The starting design is an 83-residue helical minibinder that lies against helices of its target, the E2 domain of the amyloid-beta-like protein from Caenorhabditis elegans.

Target sequence: SQDPYFKIANWTNEHDDFKKAEMRMDEKHRKKVDKVMKEWGDLETRYNEQKAKDPKGAEKFKSQMNARFQKTVSSLEEEHKRMRKEIEAVHEERVQAMLNEKKRDATHDYRQALATHVNKPNKHSVLQSLKAYIRAEEKDRMHTLNRYRHLLKADSKEAAAYKPTVIHRLRYIDLRINGTLAMLRDFPDLEKYVRPIAVTY

Starting binder: SLVARLRRAAREGNDFTLNYAVMKILWALQLGPRGAFEEIAREFESLEELDRFAERLAALLSPELARRSERKIEELRRRIARR

Modelled complex:
């Protein structure tokens, strides 16, 4: 692919960059369709002129023209579908990478806060890092649900194929959150302090 | 108008002109300027007319392409039904 979106190294504005890539792809597709429709209009004129002079020849020309038109439409639609899937795949990869990095960082900070708490108790540090972790997992959950909702609107067959992945990811988010909270059971002072706050999260 | 041309082509019984009119509507819905959907929705006189358009479109396209257009057809159906 030649779209500049694929070459962007800094994903700070990923949402905007993705939307702009979709717009450029749609505009490129529109220009190709406009050209085909103009050419088709010229052929329709020829058909109508031939129909007046040679009805049987015009019928044959019509058949050939319809077959060519269907081929051209199919080719354009497949190209557009392929480009859209390519852009969406890169976008999903980038969003997943950013979400995974955020979760990894929050998990590291939480484990460090727990380890430090053994020798130098600091309930607020543990709570703050746990909140950041839960927030990261909730962002992952929201992204997963939003992607599924988008697929439901765009392609019900693709949405059905993706549904098992959605269920698996949501289940793992829950398991990871529960497992992370369970680490507090080795620190009764922390569990008393943190549990009431975590329930409201 | 695009739907008026479709209606005329259907009355004339000319399959070639009808196929052309059907595809012009589809591509206007997919790629047209922001008002195209609203304009086309207003031009259909009934749900029966929309259903005939959808049937003709399905006859022109591969099953995969017809399936991709179903969402736009359903949006039109809902818009027309509200009138």
């Amino acid at each position: 692919s030649q779209d500049p979106y694929f070459k962007i190294a800094n994903w700070t504005n990923e949402h905007d960059d993705f939307k702009k890539a979709e717009m450029r792809m749609d505009e490129k597709h529109r220009k190709k369709v406009d050209k085909v429709m103009k050419e088709w209009g010229d052929l329709e004129t020829r058909y109508n002129e031939q129909k007046a002079k040679d009805p049987k020849g015009a019928e044959k020309f019509k058949s050939q023209m319809n077959a060519r038109f269907q081929k051209t439409v199919s080719s354009l639609e497949e190209e557009h579908k392929r480009m859209r899937k390519e852009i969406e795949a890169v976008h999903e990869e980038r969003v997943q990478a950013m979400l995974n990095e955020k979760k990894r960082d929050a998990t590291h900070d939480y484990r460090q806060a727990l380890a430090t708490h053994v020798n130098k108790p600091n309930k607020h540090s543990v709570l703050q890092s746990l909140k950041a972790y839960i927030r990261a997992e909730e962002k992952d959950r929201m992204h997963t649900l939003n992607r599924y909702r988008h697929l439901l609107k765009a392609d019900s067959k693709e949405a059905a194929a993706y549904k098992p992945t959605v269920i698996h990811r949501l289940r793992y988010i829950d398991l990871r959150i529960n497992g992370t909270l369970a680490m507090l059971r080795d620190f009764p002072d922390l569990e008393k302090y943190v549990r009431p706050i975590a329930v409201t999260y | 108008s695009l739907v008026a041309r479709l209606r005329r082509a259907a009355r004339e019984g000319n399959d070639f002109t009808l196929n052309y009119a059907v595809m012009k509507i589809l591509w206007a819905l997919q790629l047209g300027p922001r008002g195209a959907f609203e304009e086309i929705a207003r031009e259909f006189e009934s749900l029966e007319e929309l259903d005939r358009f959808a049937e003709r479109l399905a006859a022109l396209l591969s099953p995969e392409l017809a399936r991709r257009s179903e969402r736009k057809i359903e949006e039109l159906r809902r818009r027309i039904a509200r009138r």

The binder's second helix supplies most of the interface, setting F16, Y20, M23, K24, W27 and L31 along a largely nonpolar target surface that includes V33, M37, W40 and V73. Its fifth helix meets the target's charged E77 and K81. All structures here are computer models, and each effect on binding is predicted from them rather than measured.

## Position 24

What does K24W do, given that the binder's lysine rests against target M37? Predicted binding is weaker, and the starting design remains the baseline. The variant has no reliable pose, so its contacts are unknown, but a rigid indole may be too bulky for a place that suits a flexible chain.

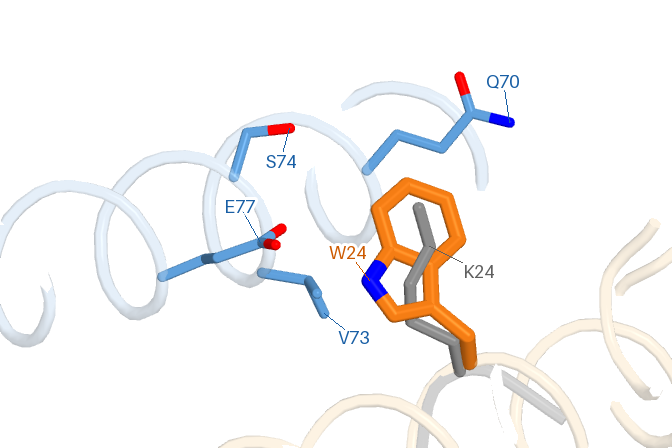
K24W, with the old binder laid onto the new pose, shows the old side chain in gray, the new one in orange and target Q70, V73, S74 and E77 in blue. Each close-up shows one of several predicted models, with close polar atoms joined by dashes; some don't hold up in repeat predictions, and the text doesn't count them.

## Position 71

Binder R71 leans on target K153, so what follows from R71Q? Predicted binding is about the same, and the change is not kept. The glutamine finds no lasting partner, which suggests that the arginine's contact contributes little.

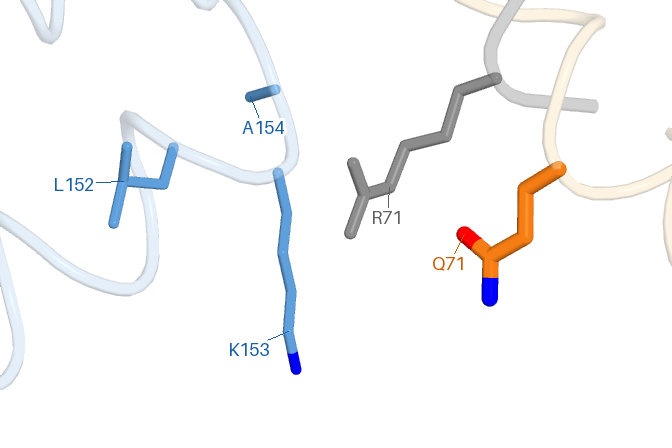
R71Q is shown with target L152, K153 and A154.

## Position 32

How does G32W fare, replacing a binder loop glycine that only grazes target R30? Binding is probably weaker in the prediction, and glycine stays. The model cannot place this variant with confidence. The loop may need glycine's flexibility, or may lack room for a large ring.

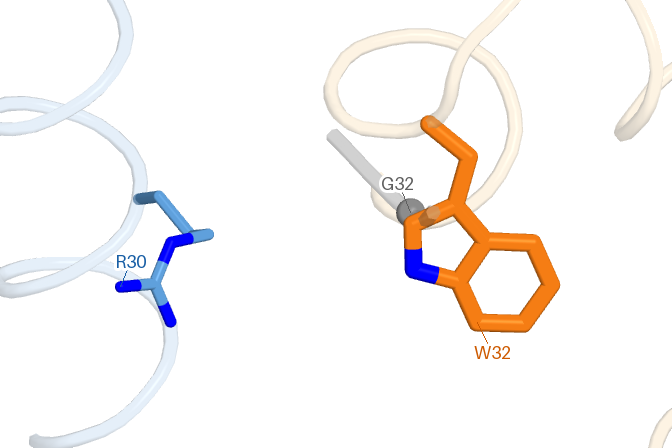
G32W is shown with target R30.

## Positions 16 and 60

Binder F16 nestles among target W40, E44, Y47, K62 and M65, while binder L60 makes a backbone hydrogen bond to target Q70. What comes of F16E+L60Q? Predicted binding is far weaker, so both changes are dropped. No dependable pose emerges. Putting a carboxylate into an aromatic pocket beside target E44 is a plausible cause, though the round does not separate the two changes.

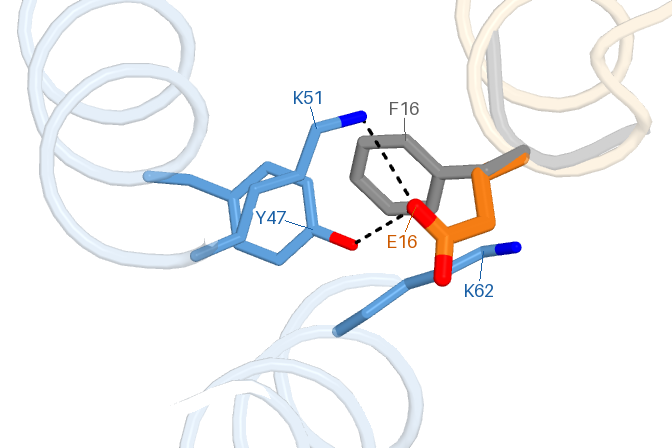
F16E is shown with target Y47, K51 and K62, the old binder laid onto the new pose.

## An amide at position 31

What about L31Q, where the binder's leucine touches target H29, R30 and V33 and makes a backbone hydrogen bond to R30? The prediction is weaker binding, and leucine stays. The variant's placement is uncertain, but a polar amide presumably covers this patch less well than a hydrocarbon side chain.

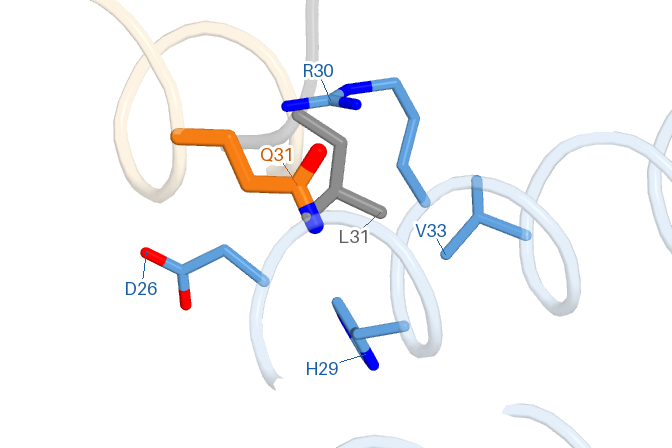
L31Q is shown with target D26, H29, R30 and V33.

## An acid at position 31

And if L31D replaces that same leucine against target H29, R30 and V33? Predicted binding is probably weaker, leaving the baseline as it is. Again there is no trustworthy pose. An acid could in principle pair with target R30, but both substitutions suggest that nonpolar packing matters more here.

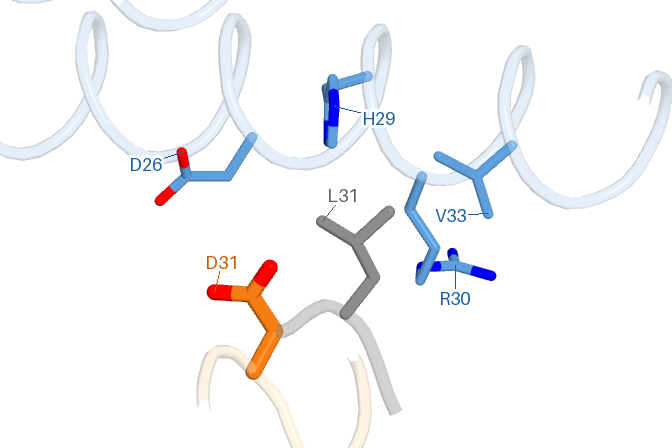
L31D is shown with target D26, H29, R30 and V33.

## Positions 27 and 65

Binder W27 covers target V33, V36, M37 and V73, and binder L65 touches target S74 and E77. What does W27Y+L65A do? Predicted binding is stronger, and this becomes the baseline.

The tyrosine still meets target V33 and M37 and adds a hydrogen bond to E77, which the alanine also touches. Elsewhere, binder N14 gains a hydrogen bond to target N48. A ring with a hydroxyl may suit this border between nonpolar and charged surface, although neither change is tested alone.

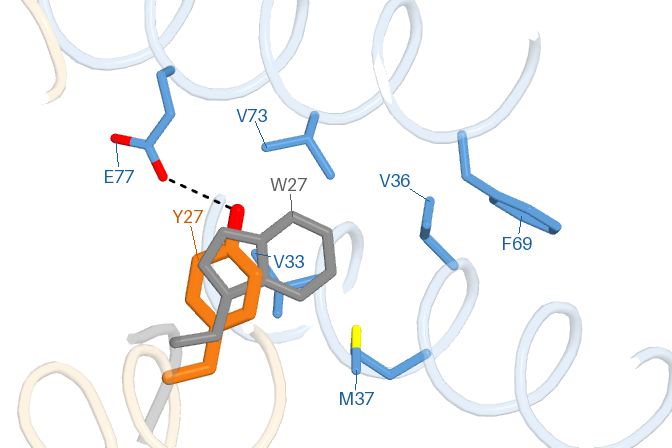
W27Y is shown with target V33, V36, M37, F69, V73 and E77.

## Position 30

Binder Q30 just brushes target E77, so what is the effect of Q30N? Binding is predicted to be weaker, and glutamine is retained. The shorter amide has no consistent contact with the target, and several contacts shift elsewhere. Losing so light a touch does not clearly explain the result.

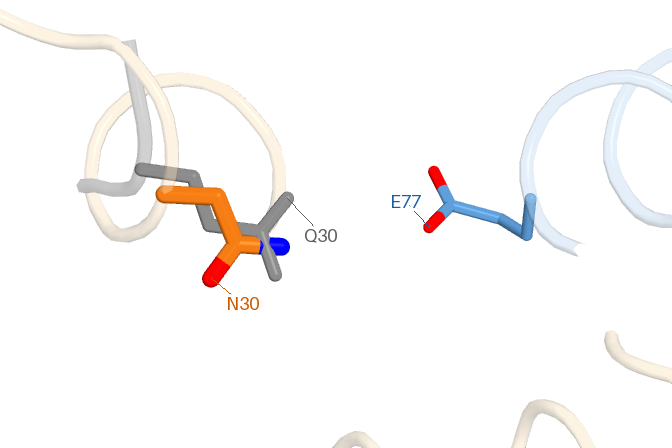
Q30N is shown with target E77.

## Position 71 again

How does R71Q fare on the current baseline, where the binder's arginine still lies against target K153? Predicted binding is essentially unchanged, and arginine stays. The glutamine now touches target K153 and hydrogen bonds to its backbone, while binder N14 loses its bond to target N48. The gains and losses may cancel.

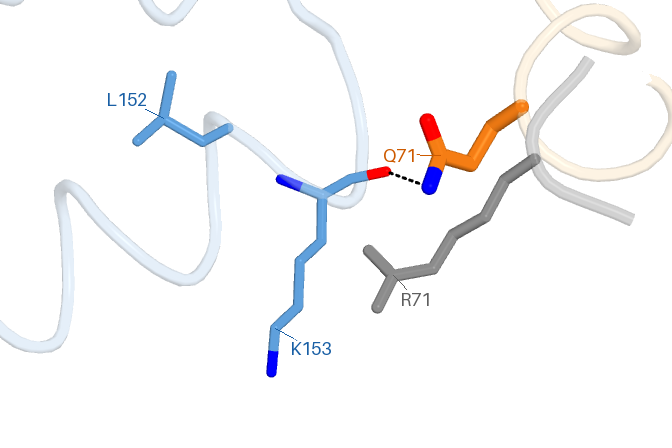
R71Q is shown with target L152 and K153.

## Positions 27 and 64

Binder Y27 touches target V33 and M37 and hydrogen bonds to E77, while binder E64 forms a salt bridge with target K81 near the like-charged E78. What happens with Y27H+E64D? Far weaker binding is predicted, and neither change is kept. The complex cannot be modelled with confidence. Both new side chains are shorter and may miss their partners, and histidine offers less nonpolar surface, but either change could be responsible.

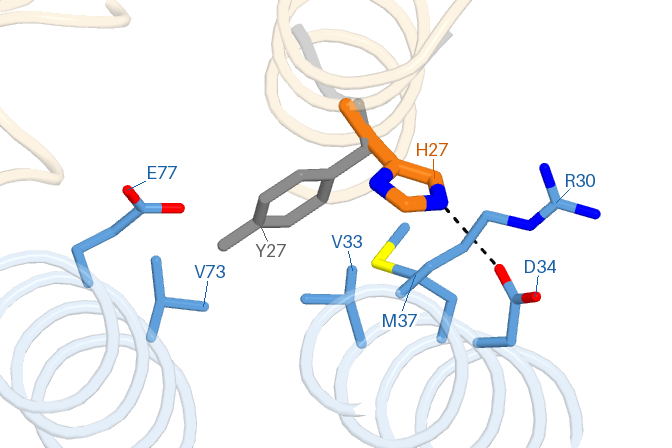
Y27H is shown with target R30, V33, D34, M37, V73 and E77.

## Positions 15 and 23

What does D15E+M23L bring, when binder D15 only skims target K62 and N66, and binder M23 sits on target M37, W40 and V73? Predicted binding is weaker, so the baseline stands.

The glutamate reaches target K62 and hydrogen bonds to N66. The leucine meets target M37, F69 and V73 but leaves W40, as does binder N19. Poorer coverage of that tryptophan may outweigh the new bond, though the cost cannot be assigned to one change.

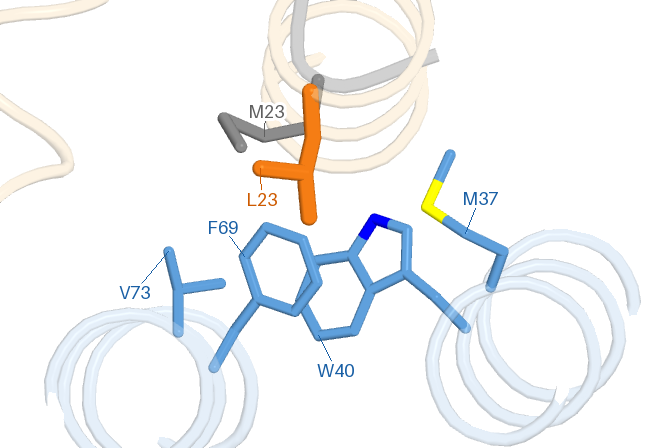
M23L is shown with target M37, W40, F69 and V73.

## Position 26

Binder L26 has no regular contact with the target, so what does L26R do? The model predicts stronger binding, and the change joins the baseline. The arginine forms a salt bridge with target E77. Its length and positive charge probably let a previously idle position reach this acid, and no other contact is lost.

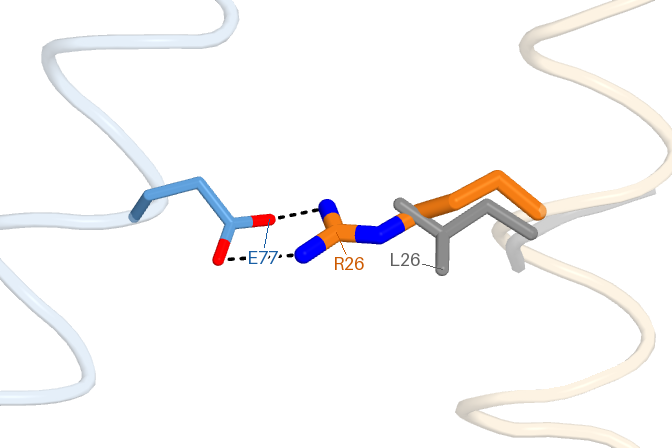
L26R is shown with target E77.

## Positions 14 and 20

Binder N14 touches target Y47 and hydrogen bonds to N48, and binder Y20 lies across target M37, W40 and G41. Where does N14D+Y20R lead? Predicted binding stays about level, and the pair is not adopted.

The aspartate forms a salt bridge with target K51, and the arginine forms one with target E44 while still touching W40 and G41. These gains may only offset the losses, which include the hydrogen bond from binder Y27 to target E77.

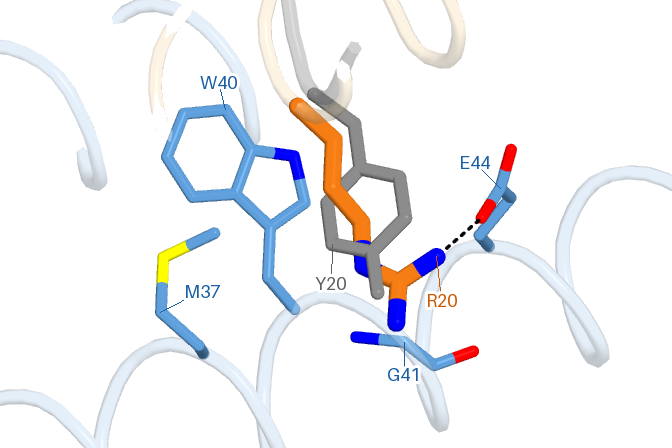
Y20R is shown with target M37, W40, G41 and E44.

## Position 14

What if N14V replaces the binder asparagine that meets target Y47 and N48? Predicted binding is far weaker, and asparagine stays. Valine still touches target Y47, but its side chain cannot hydrogen bond to N48, and binder M23 slips off target M37 and W40. Since aspartate is tolerated alongside Y20R, this loop position seems to need a small polar residue, perhaps also to stabilize the start of the second helix.

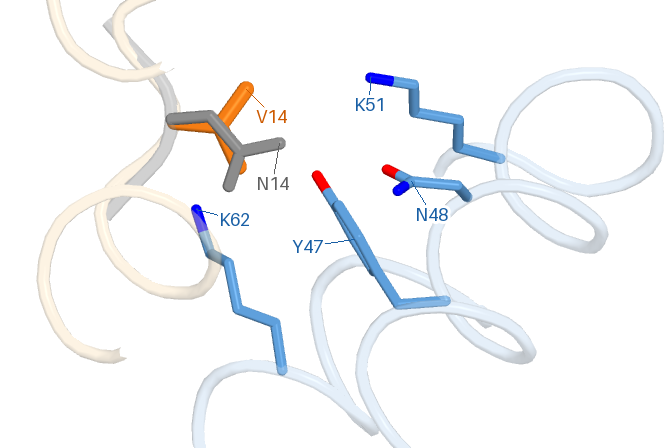
N14V is shown with target Y47, N48, K51 and K62.

## Position 23

How does M23I fare, with the binder's methionine resting on target M37, W40 and V73? Predicted binding is stronger, making this the baseline. The isoleucine holds target M37 and W40, while binder Y27 takes over the contact with target V73. Binder R5 also gains a salt bridge to target E44, though that appears with N14V too. A compact, less flexible side chain may fit well here provided it stays on target W40, which leucine in the earlier pair does not.

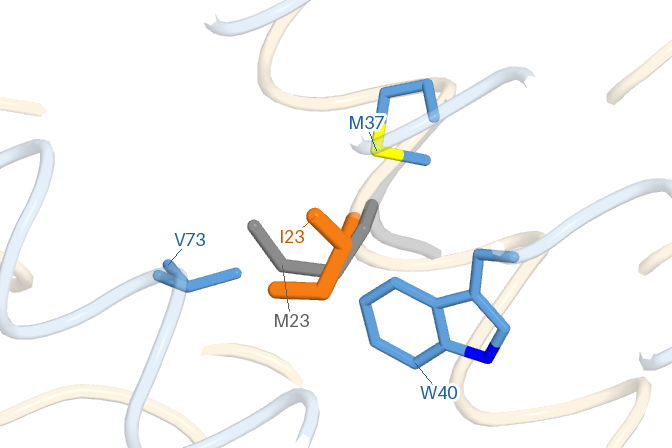
M23I is shown with target M37, W40 and V73.

## The resulting design

The best design carries W27Y+L65A+L26R+M23I. Its predicted binding is far stronger than the starting design's, and its interface is modelled with moderate confidence.

Final binder: SLVARLRRAAREGNDFTLNYAVIKIRYALQLGPRGAFEEIAREFESLEELDRFAERLAALLSPEAARRSERKIEELRRRIARR

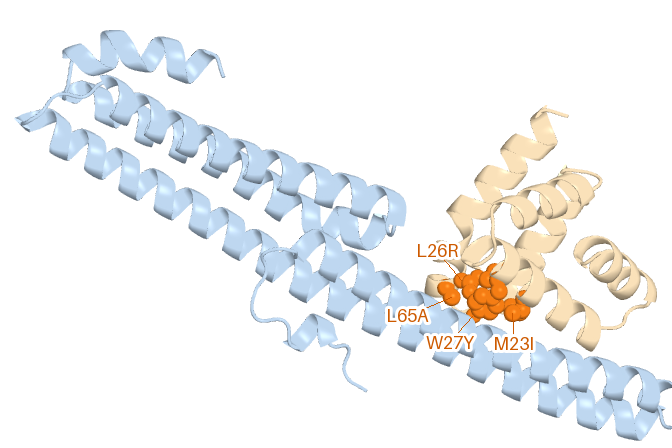
The final complex shows the target in pale blue and the binder in pale orange, with side chains that differ from the start as orange spheres.

What does this target want from a binder? The predictions favor a helix with a mostly nonpolar face: aromatic F16 among target W40, Y47 and M65, Y20 and a compact I23 over target M37 and W40, and L31 against target V33. They also favor polar partners along the edges. Target E77 takes a hydrogen bond from binder Y27 and salt bridges from binder R26 and R68, while target N48 pairs with binder N14.

On the binder, the predictions argue against tryptophan at 24 and probably 32, polar residues at 31, valine at 14 and a shorter amide at 30. An acid at 16, leucine at 23 and histidine at 27 are suspect, though each is tried only in a pair. New polar contacts look most useful when the existing packing and hydrogen bonds survive alongside them.